Designing a minibinder against a DUF1311 domain-containing protein

How does a small helical protein grip a surface crowded with both kinds of charge? This site, on a DUF1311 domain-containing protein from Ignavibacteriota, mixes arginines and glutamates with a few hydrophobic side chains. A binder has to fit the oily parts while compensating the polar groups it screens from water. All structures here are models, and every verdict on binding is computed from them rather than measured.

Target sequence: MKIHHNLTLFFLTISVLLGCKASSKVEDQKTTTTTQGREQTTGTLLQTIPTIQSSRSSEELLREADTFALTQKDMNFMESAETVRVEEEMNRMIQQIQTEYAHDTAFINAMADAQGEWLAFRDAHLLSRYPPGTYYGSIEPMCVSIEKRILTRQRIEQLRGWTEGIEEGDVCTGSAKFKPME

Starting binder, 93 residues: MSEEEREVREEAEELIEYYEELEEELEEVEEDEEIPEDIRQNAADIKEALKLRIKVLREAPSDALRRMRLLNFGGMEIGEEAEDLIERYRRLR

Co-folded model of the target and the binder:
Amino acid sequence: MKIHHNLTLFFLTISVLLGCKASSKVEDQKTTTTTQGREQTTGTLLQTIPTIQSSRSSEELLREADTFALTQKDMNFMESAETVRVEEEMNRMIQQIQTEYAHDTAFINAMADAQGEWLAFRDAHLLSRYPPGTYYGSIEPMCVSIEKRILTRQRIEQLRGWTEGIEEGDVCTGSAKFKPME
Amino acid sequence: MSEEEREVREEAEELIEYYEELEEELEEVEEDEEIPEDIRQNAADIKEALKLRIKVLREAPSDALRRMRLLNFGGMEIGEEAEDLIERYRRLR
């Protein structure tokens, strides 16, 4: 229901902006974030494609894992570190897409929406396999990490068309660039 | 030392040798400044993950091999990730 509330606020803001078309001095309010920021002008601005935030890098986690024995707890930690590694790969691809396609606002905004929906799907799928309120053993955190990593690698393969480009003979390229010839 | 324990250690040593060969190829990828930085970063990251796998194969080969089978059931094995990256690298070179 968040969309309906935001739309109401959005309409009111647009009316004011149209009335002030001749005066750019209102624009000097500066900082779109001072109020509202978010709501008003963001509808016309370039969106940021969501990344997965981790407080610790995969490199840091893997170095910590080097001190562990092969208990189930240690295997769970090692698998979580591997998942963070794959998430970092996806984040680098997203940053590349954000930069290389910044000129195509329609695409970037659509990709930001698509990536947000994918993140929501990944989380929901994991909940469907490992519903809360049921204990699936001490191995469950490892299994969750592995499944999360599989889903993330599938997304990475979907994103490669934009980062690497499409073969020039392909007619279903859409927004993706063609591969460099050299 | 039982025959089963010997077979497990031999299997682990074969996998260690395979991973060590992948590490050498990934080091070549990592050091090639003419390719995209993200490919080099992926090579460095996979190389570090291989080092951990080699360590656990040496320290507890039976448990490590059992764990590796679980990973193959649930997803891509780390050696396959390395080979895929190396293949992509060779297409660039």

Each variant is made from the baseline, the best design so far, and compared with it. Edits always refer to the binder.

1. Binder Arg88, on helix 4, forms a salt bridge with target Glu164 and lies against the like-charged Arg160. What does the hydrophobic leucine of R88L do here? Result: Predicted affinity is lower, and the baseline stays. The variant has no reliable pose. Leucine removes a possible repulsion but also the salt bridge, which may matter more.

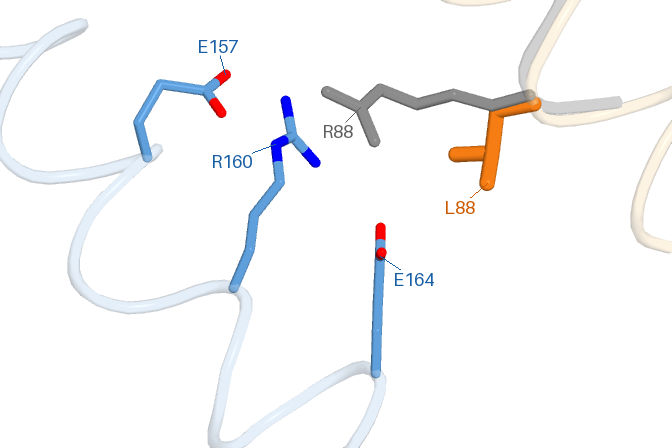
R88L laid onto the earlier pose near target Glu157, Arg160 and Glu164, with the old side chain gray, the new one orange and target residues blue. Throughout, dashed lines are the polar contacts of just the one model drawn; some don't hold up in repeat predictions, and the text doesn't count them.

2. Binder Asn42 touches target Glu89 and hydrogen-bonds to Arg92, while binder Arg53 and Arg88 pair with target Glu82 and Glu164. What follows from N42L, R53Q and R88E together? Result: The variant ranks worse and is dropped. The model cannot place it with confidence. Each edit removes a polar pairing, so the loss cannot be pinned on any one.

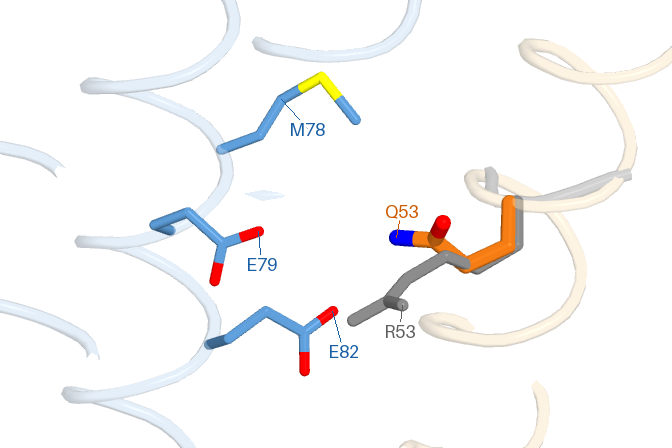
R53Q laid onto the earlier pose near target Met78, Glu79 and Glu82.

3. Binder Gly74, on helix 4, only grazes target Ile146 and Ile150. How does G74V compare? Result: Predicted affinity is much higher, and this becomes the baseline. The pose shifts, with Val74 resting on target Ile150 and binder Met76 reaching Arg149 and Ile150. Valine probably supplies hydrophobic surface that glycine lacks.

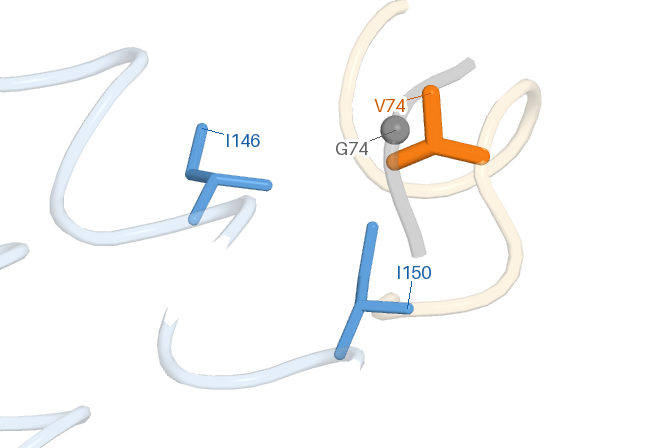
G74V near target Ile146 and Ile150, with the old binder laid onto the new pose.

4. Binder Asp38, on helix 2, makes a salt bridge with target Arg92. What happens when D38N keeps the shape but removes the charge? Result: The modelled interface improves, and the edit is kept. In a shifted pose, Asn38 lies against target Arg92 and hydrogen-bonds to its backbone and to Gln96. An amide can donate hydrogen bonds as well as accept them, which may explain the gain.

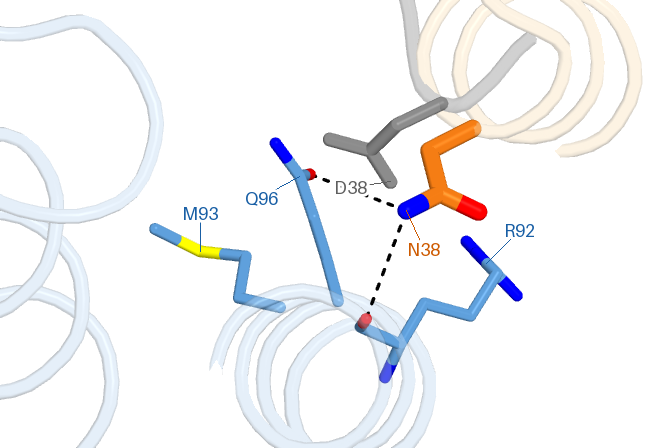
D38N beside target Arg92, Met93 and Gln96.

5. Binder Glu59, late in helix 2, has no lasting contact with the target. Does E59N make a difference? Result: The ranking is essentially unchanged, so the baseline stands. Asn59 meets target Phe68, and the shifted binder gains contacts with Leu62, Thr67 and Leu70. It also loses its contact with Ala65 and a hydrogen bond to the Asp66 backbone, so gains and losses may cancel.

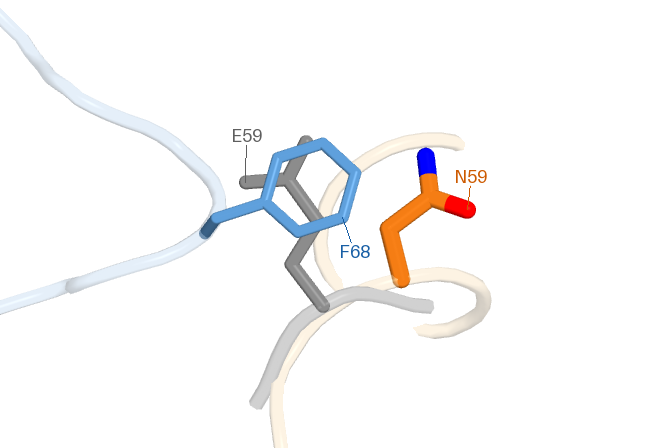
E59N beside target Phe68.

6. In the baseline, binder Arg53 pairs with target Glu79 near Arg149, binder Leu71 touches Glu79 and Ile146, and binder Arg88 bridges to Glu164. How do R53M, L71V and R88Y fare together? Result: The modelled interface deteriorates sharply, and the edits are discarded. The binder adopts a different pose, where Met53 meets target Met78 but neither Val71 nor Tyr88 holds a contact. Lost charge pairing and lost packing could both contribute.

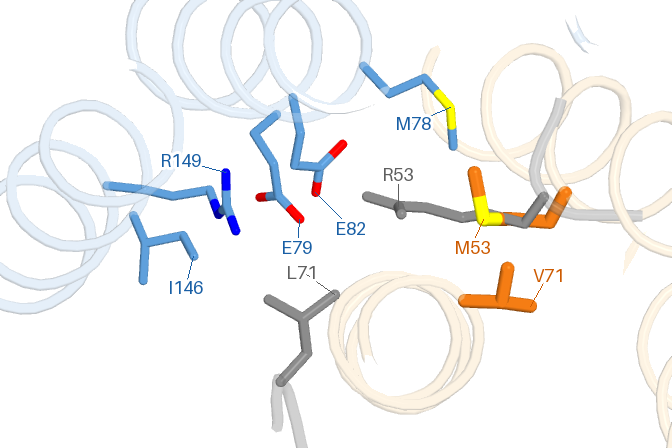
R53M and L71V with target Met78, Glu79, Glu82, Ile146 and Arg149.

7. Binder Gln41 leans on target Arg92, and binder Ile78 brushes Glu82 and Arg85. Binder Arg67, on helix 3, hydrogen-bonds to target Gln72 and rests on Met75 and Met142. What comes of Q41Y, R67N and I78Y? Result: This variant ranks far worse and is set aside. No trustworthy pose emerges. Asparagine may lack arginine's reach, or the tyrosines may crowd the interface, but the effects cannot be separated.

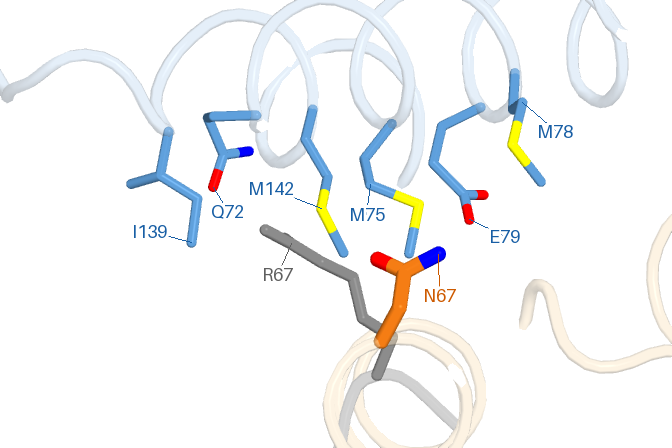
R67N laid onto the earlier pose near target Gln72, Met75, Met78, Glu79, Ile139 and Met142.

8. Binder Arg88 still sits against target Arg160 and pairs with Glu164. What does the polar but neutral glutamine of R88Q make of these neighbours? Result: Predicted affinity is much lower, so arginine stays. Gln88 hydrogen-bonds to both target residues, yet that apparently cannot replace the salt bridge. Together with the leucine variant, this suggests that the positive charge matters.

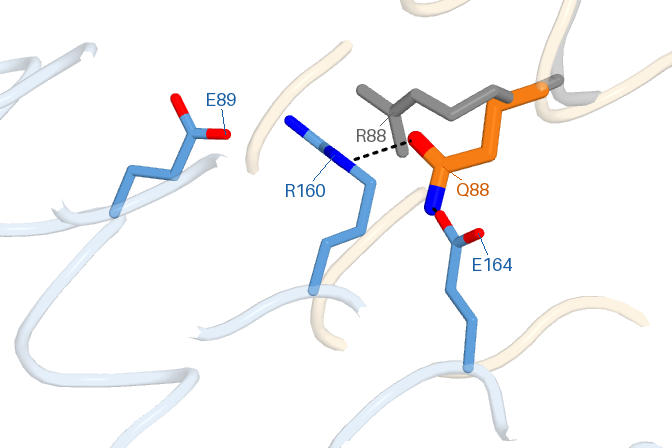
R88Q with target Glu89, Arg160 and Glu164.

9. Binder Asp45, on helix 2, touches target Arg85 and forms a salt bridge with Arg92, close to the like-charged Glu88. What is the effect of the large aromatic ring in D45W? Result: The variant ranks far worse and is not kept. Its pose is uncertain. Tryptophan probably fails to complement the arginines as a carboxylate does, and may also be too bulky.

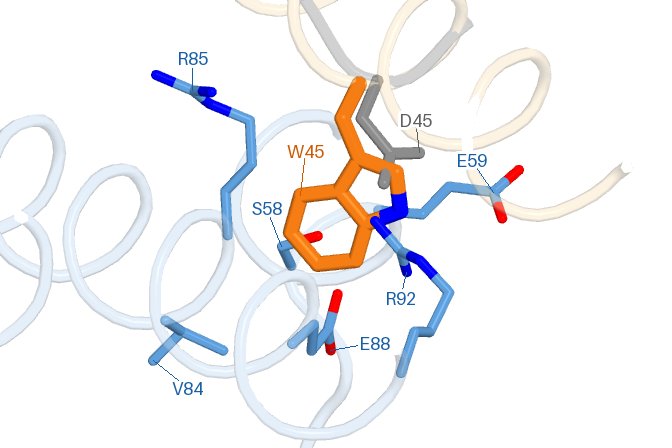
D45W laid onto the earlier pose near target Ser58, Glu59, Val84, Arg85, Glu88 and Arg92.

10. Binder Val56, on helix 2, nestles against target Leu70 and Met78. How does the interface respond to the smaller side chain of V56A? Result: Predicted affinity is far lower, and valine remains. The model finds no dependable arrangement. Trimming the side chain probably leaves this hydrophobic patch poorly filled.

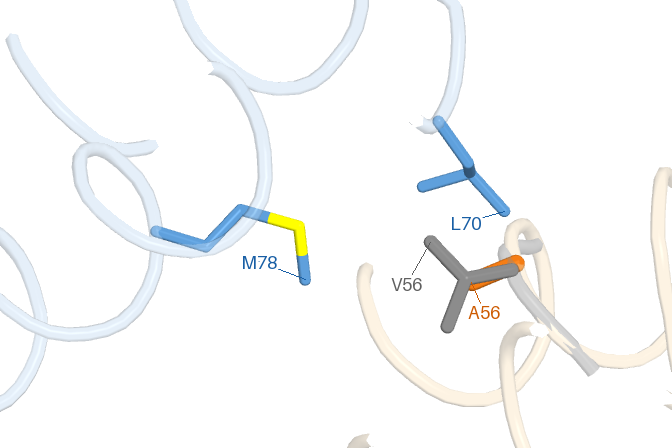
V56A laid onto the earlier pose near target Leu70 and Met78.

11. Binder Arg67 engages target Gln72, Met75 and Met142, binder Glu80 has no regular partner, and binder Arg88 pairs with Glu164. Where do R67K, E80Q and R88E lead? Result: The modelled interface deteriorates, leaving the baseline in place. The pose shifts, Lys67 only skims target Gln72 and Met75, and Gln80 stays unengaged. Glu88 now faces the like-charged Glu164, a plausible penalty, though this variant does not isolate it.

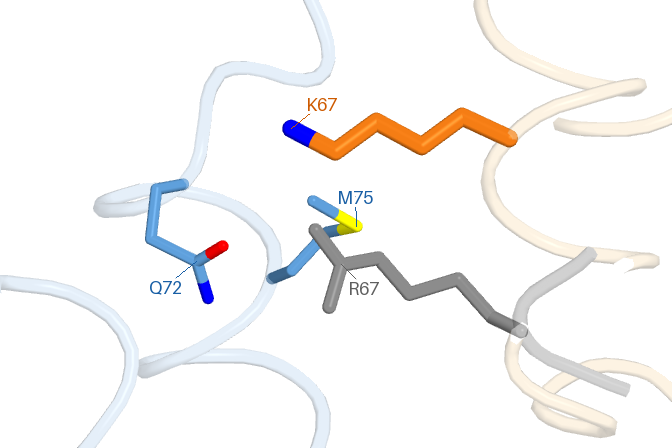
R67K near target Gln72 and Met75, with the old binder laid onto the new pose.

12. Binder Gln41 touches target Arg92, binder Val74 rests on Ile150, and binder Glu80 is free. What if Q41Y, V74F and E80Y make them all aromatic? Result: The variant ranks much worse and is abandoned. In a shifted pose, Tyr41 still touches target Arg92, Phe74 meets Ile146 instead of Ile150, and Tyr80 finds no steady partner. Phenylalanine may be too large here, but the tyrosines could equally be responsible.

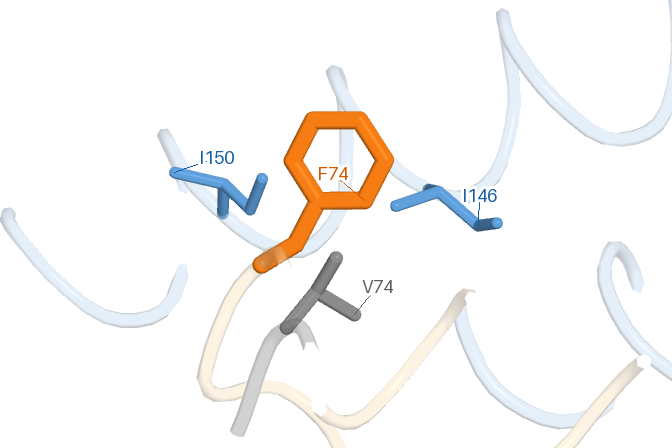
V74F beside target Ile146 and Ile150.

13. Binder Glu59, loop residue Met68 and Leu92 on helix 4 all lack stable target contacts. What do E59N, M68H and L92R do in combination? Result: Predicted affinity is higher, and all three enter the baseline. Asn59 just brushes target Phe68, while His68 and Arg92 of the binder hold no contact. The pose shifts, bringing binder Leu52 onto target Leu62, Val56 onto Thr67 and Val74 onto Glu79. Since E59N alone makes little difference, the other edits or the combination probably matter, but the contacts do not explain how.

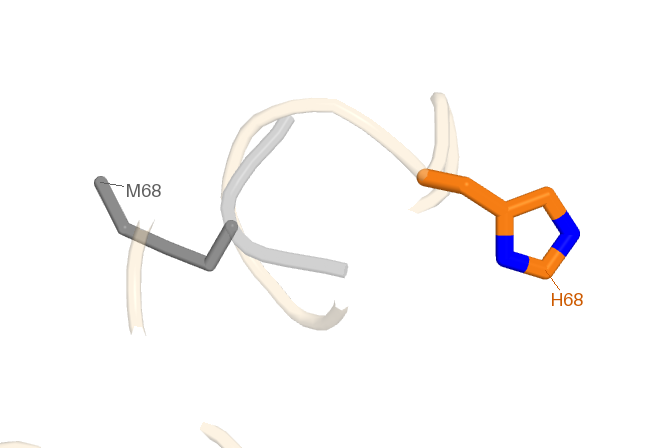
M68H with the old binder laid onto the new pose and no target residue close enough to draw.

14. Binder Ala49, on helix 2, lightly touches target Glu82 and Arg85, binder Arg53 pairs with Glu79, and binder Met76 now has no steady contact. How do A49S, R53F and M76R compare? Result: The modelled interface improves, giving a new baseline. Ser49 hydrogen-bonds to target Glu82, Phe53 lies across Met78 and Glu82, and Arg76 grazes Ile3. Binder Ile46 also reaches target Arg85, and Asn59 bonds to Thr67. The added packing and hydrogen bonds plausibly outweigh the lost salt bridge, though the credit belongs to the set.

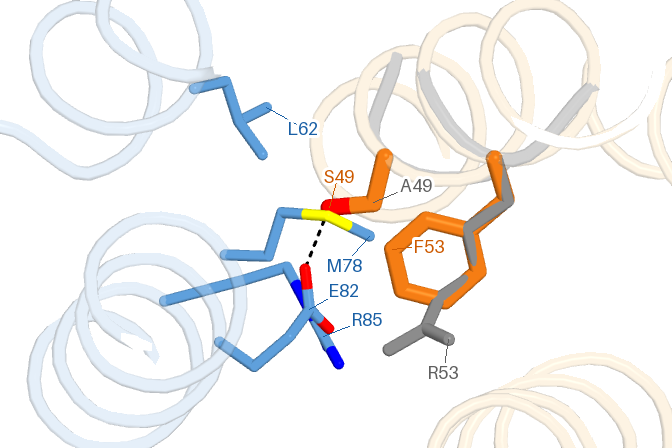
R53F and A49S near target Leu62, Met78, Glu82 and Arg85, with the old binder laid onto the new pose.

15. Binder Asn59 now hydrogen-bonds to target Thr67 and rests against Thr67 and Phe68. What does the similarly sized but nonpolar leucine of N59L do? Result: It ranks worse, and asparagine is retained. Leu59 makes only glancing contact with either residue. The pose shifts, and the backbone hydrogen bond between binder Ala60 and target Thr67 disappears. The amide probably helps hold this end of helix 2 against the target loop.

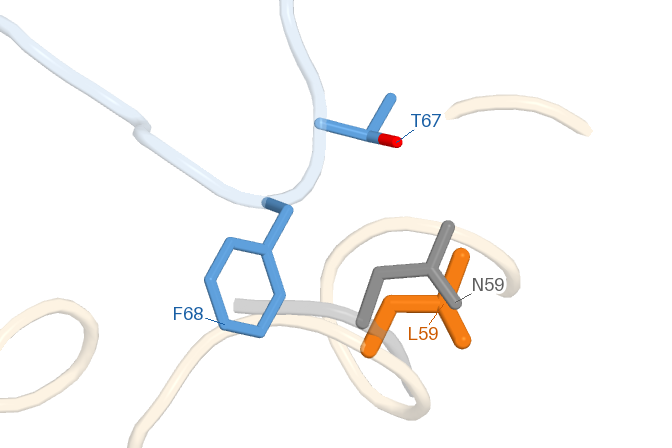
N59L beside target Thr67 and Phe68.

The best design is variant 14, carrying D38N, A49S, R53F, E59N, M68H, G74V, M76R and L92R. It ranks far better than the start, and its predicted interface is confident.

Final sequence: MSEEEREVREEAEELIEYYEELEEELEEVEEDEEIPENIRQNAADIKESLKLFIKVLRNAPSDALRRHRLLNFVGREIGEEAEDLIERYRRRR

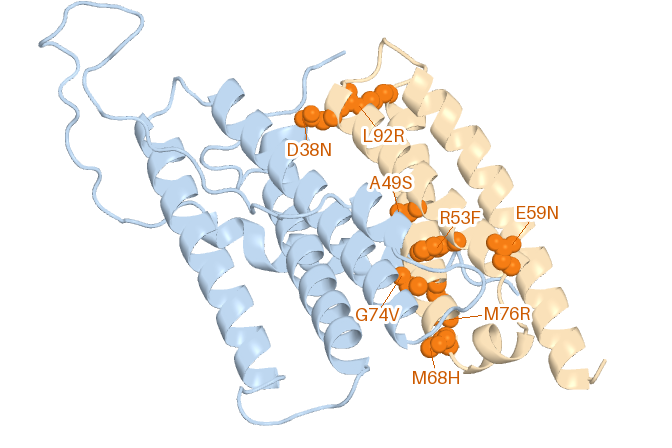
The final complex, with the target pale blue, the binder pale orange and side chains that differ from the start as orange spheres.

So what does this target want? Along binder helix 2, the predictions favor hydrophobic packing against target Leu62, Leu70 and Met78, supplied by Leu52, Phe53 and Val56. They favor compact polar groups on either side: binder Asn38, Asn42 and Asp45 toward target Arg92, Ser49 toward Glu82, and Asn59 toward Thr67. Binder His68 ends up against target Leu70, Gln72 and Met75. Support for Ser49, Phe53 and His68 comes only from combined edits.

On helix 4, the predictions favor valine over glycine at 74, although its partner changes from target Ile150 to Glu79 as the pose moves. They also favor matched charges, with binder Glu77 facing target Arg149, Glu81 facing Arg85 and Arg153, Asp84 facing Arg160, and Arg88 facing Glu164. Of these charged positions, only 88 is tested by edits.

The predictions argue against removing the positive charge at binder position 88, shrinking Val56, putting tryptophan at 45 or putting leucine at 59. Variants that add several aromatic rings at once also rank poorly.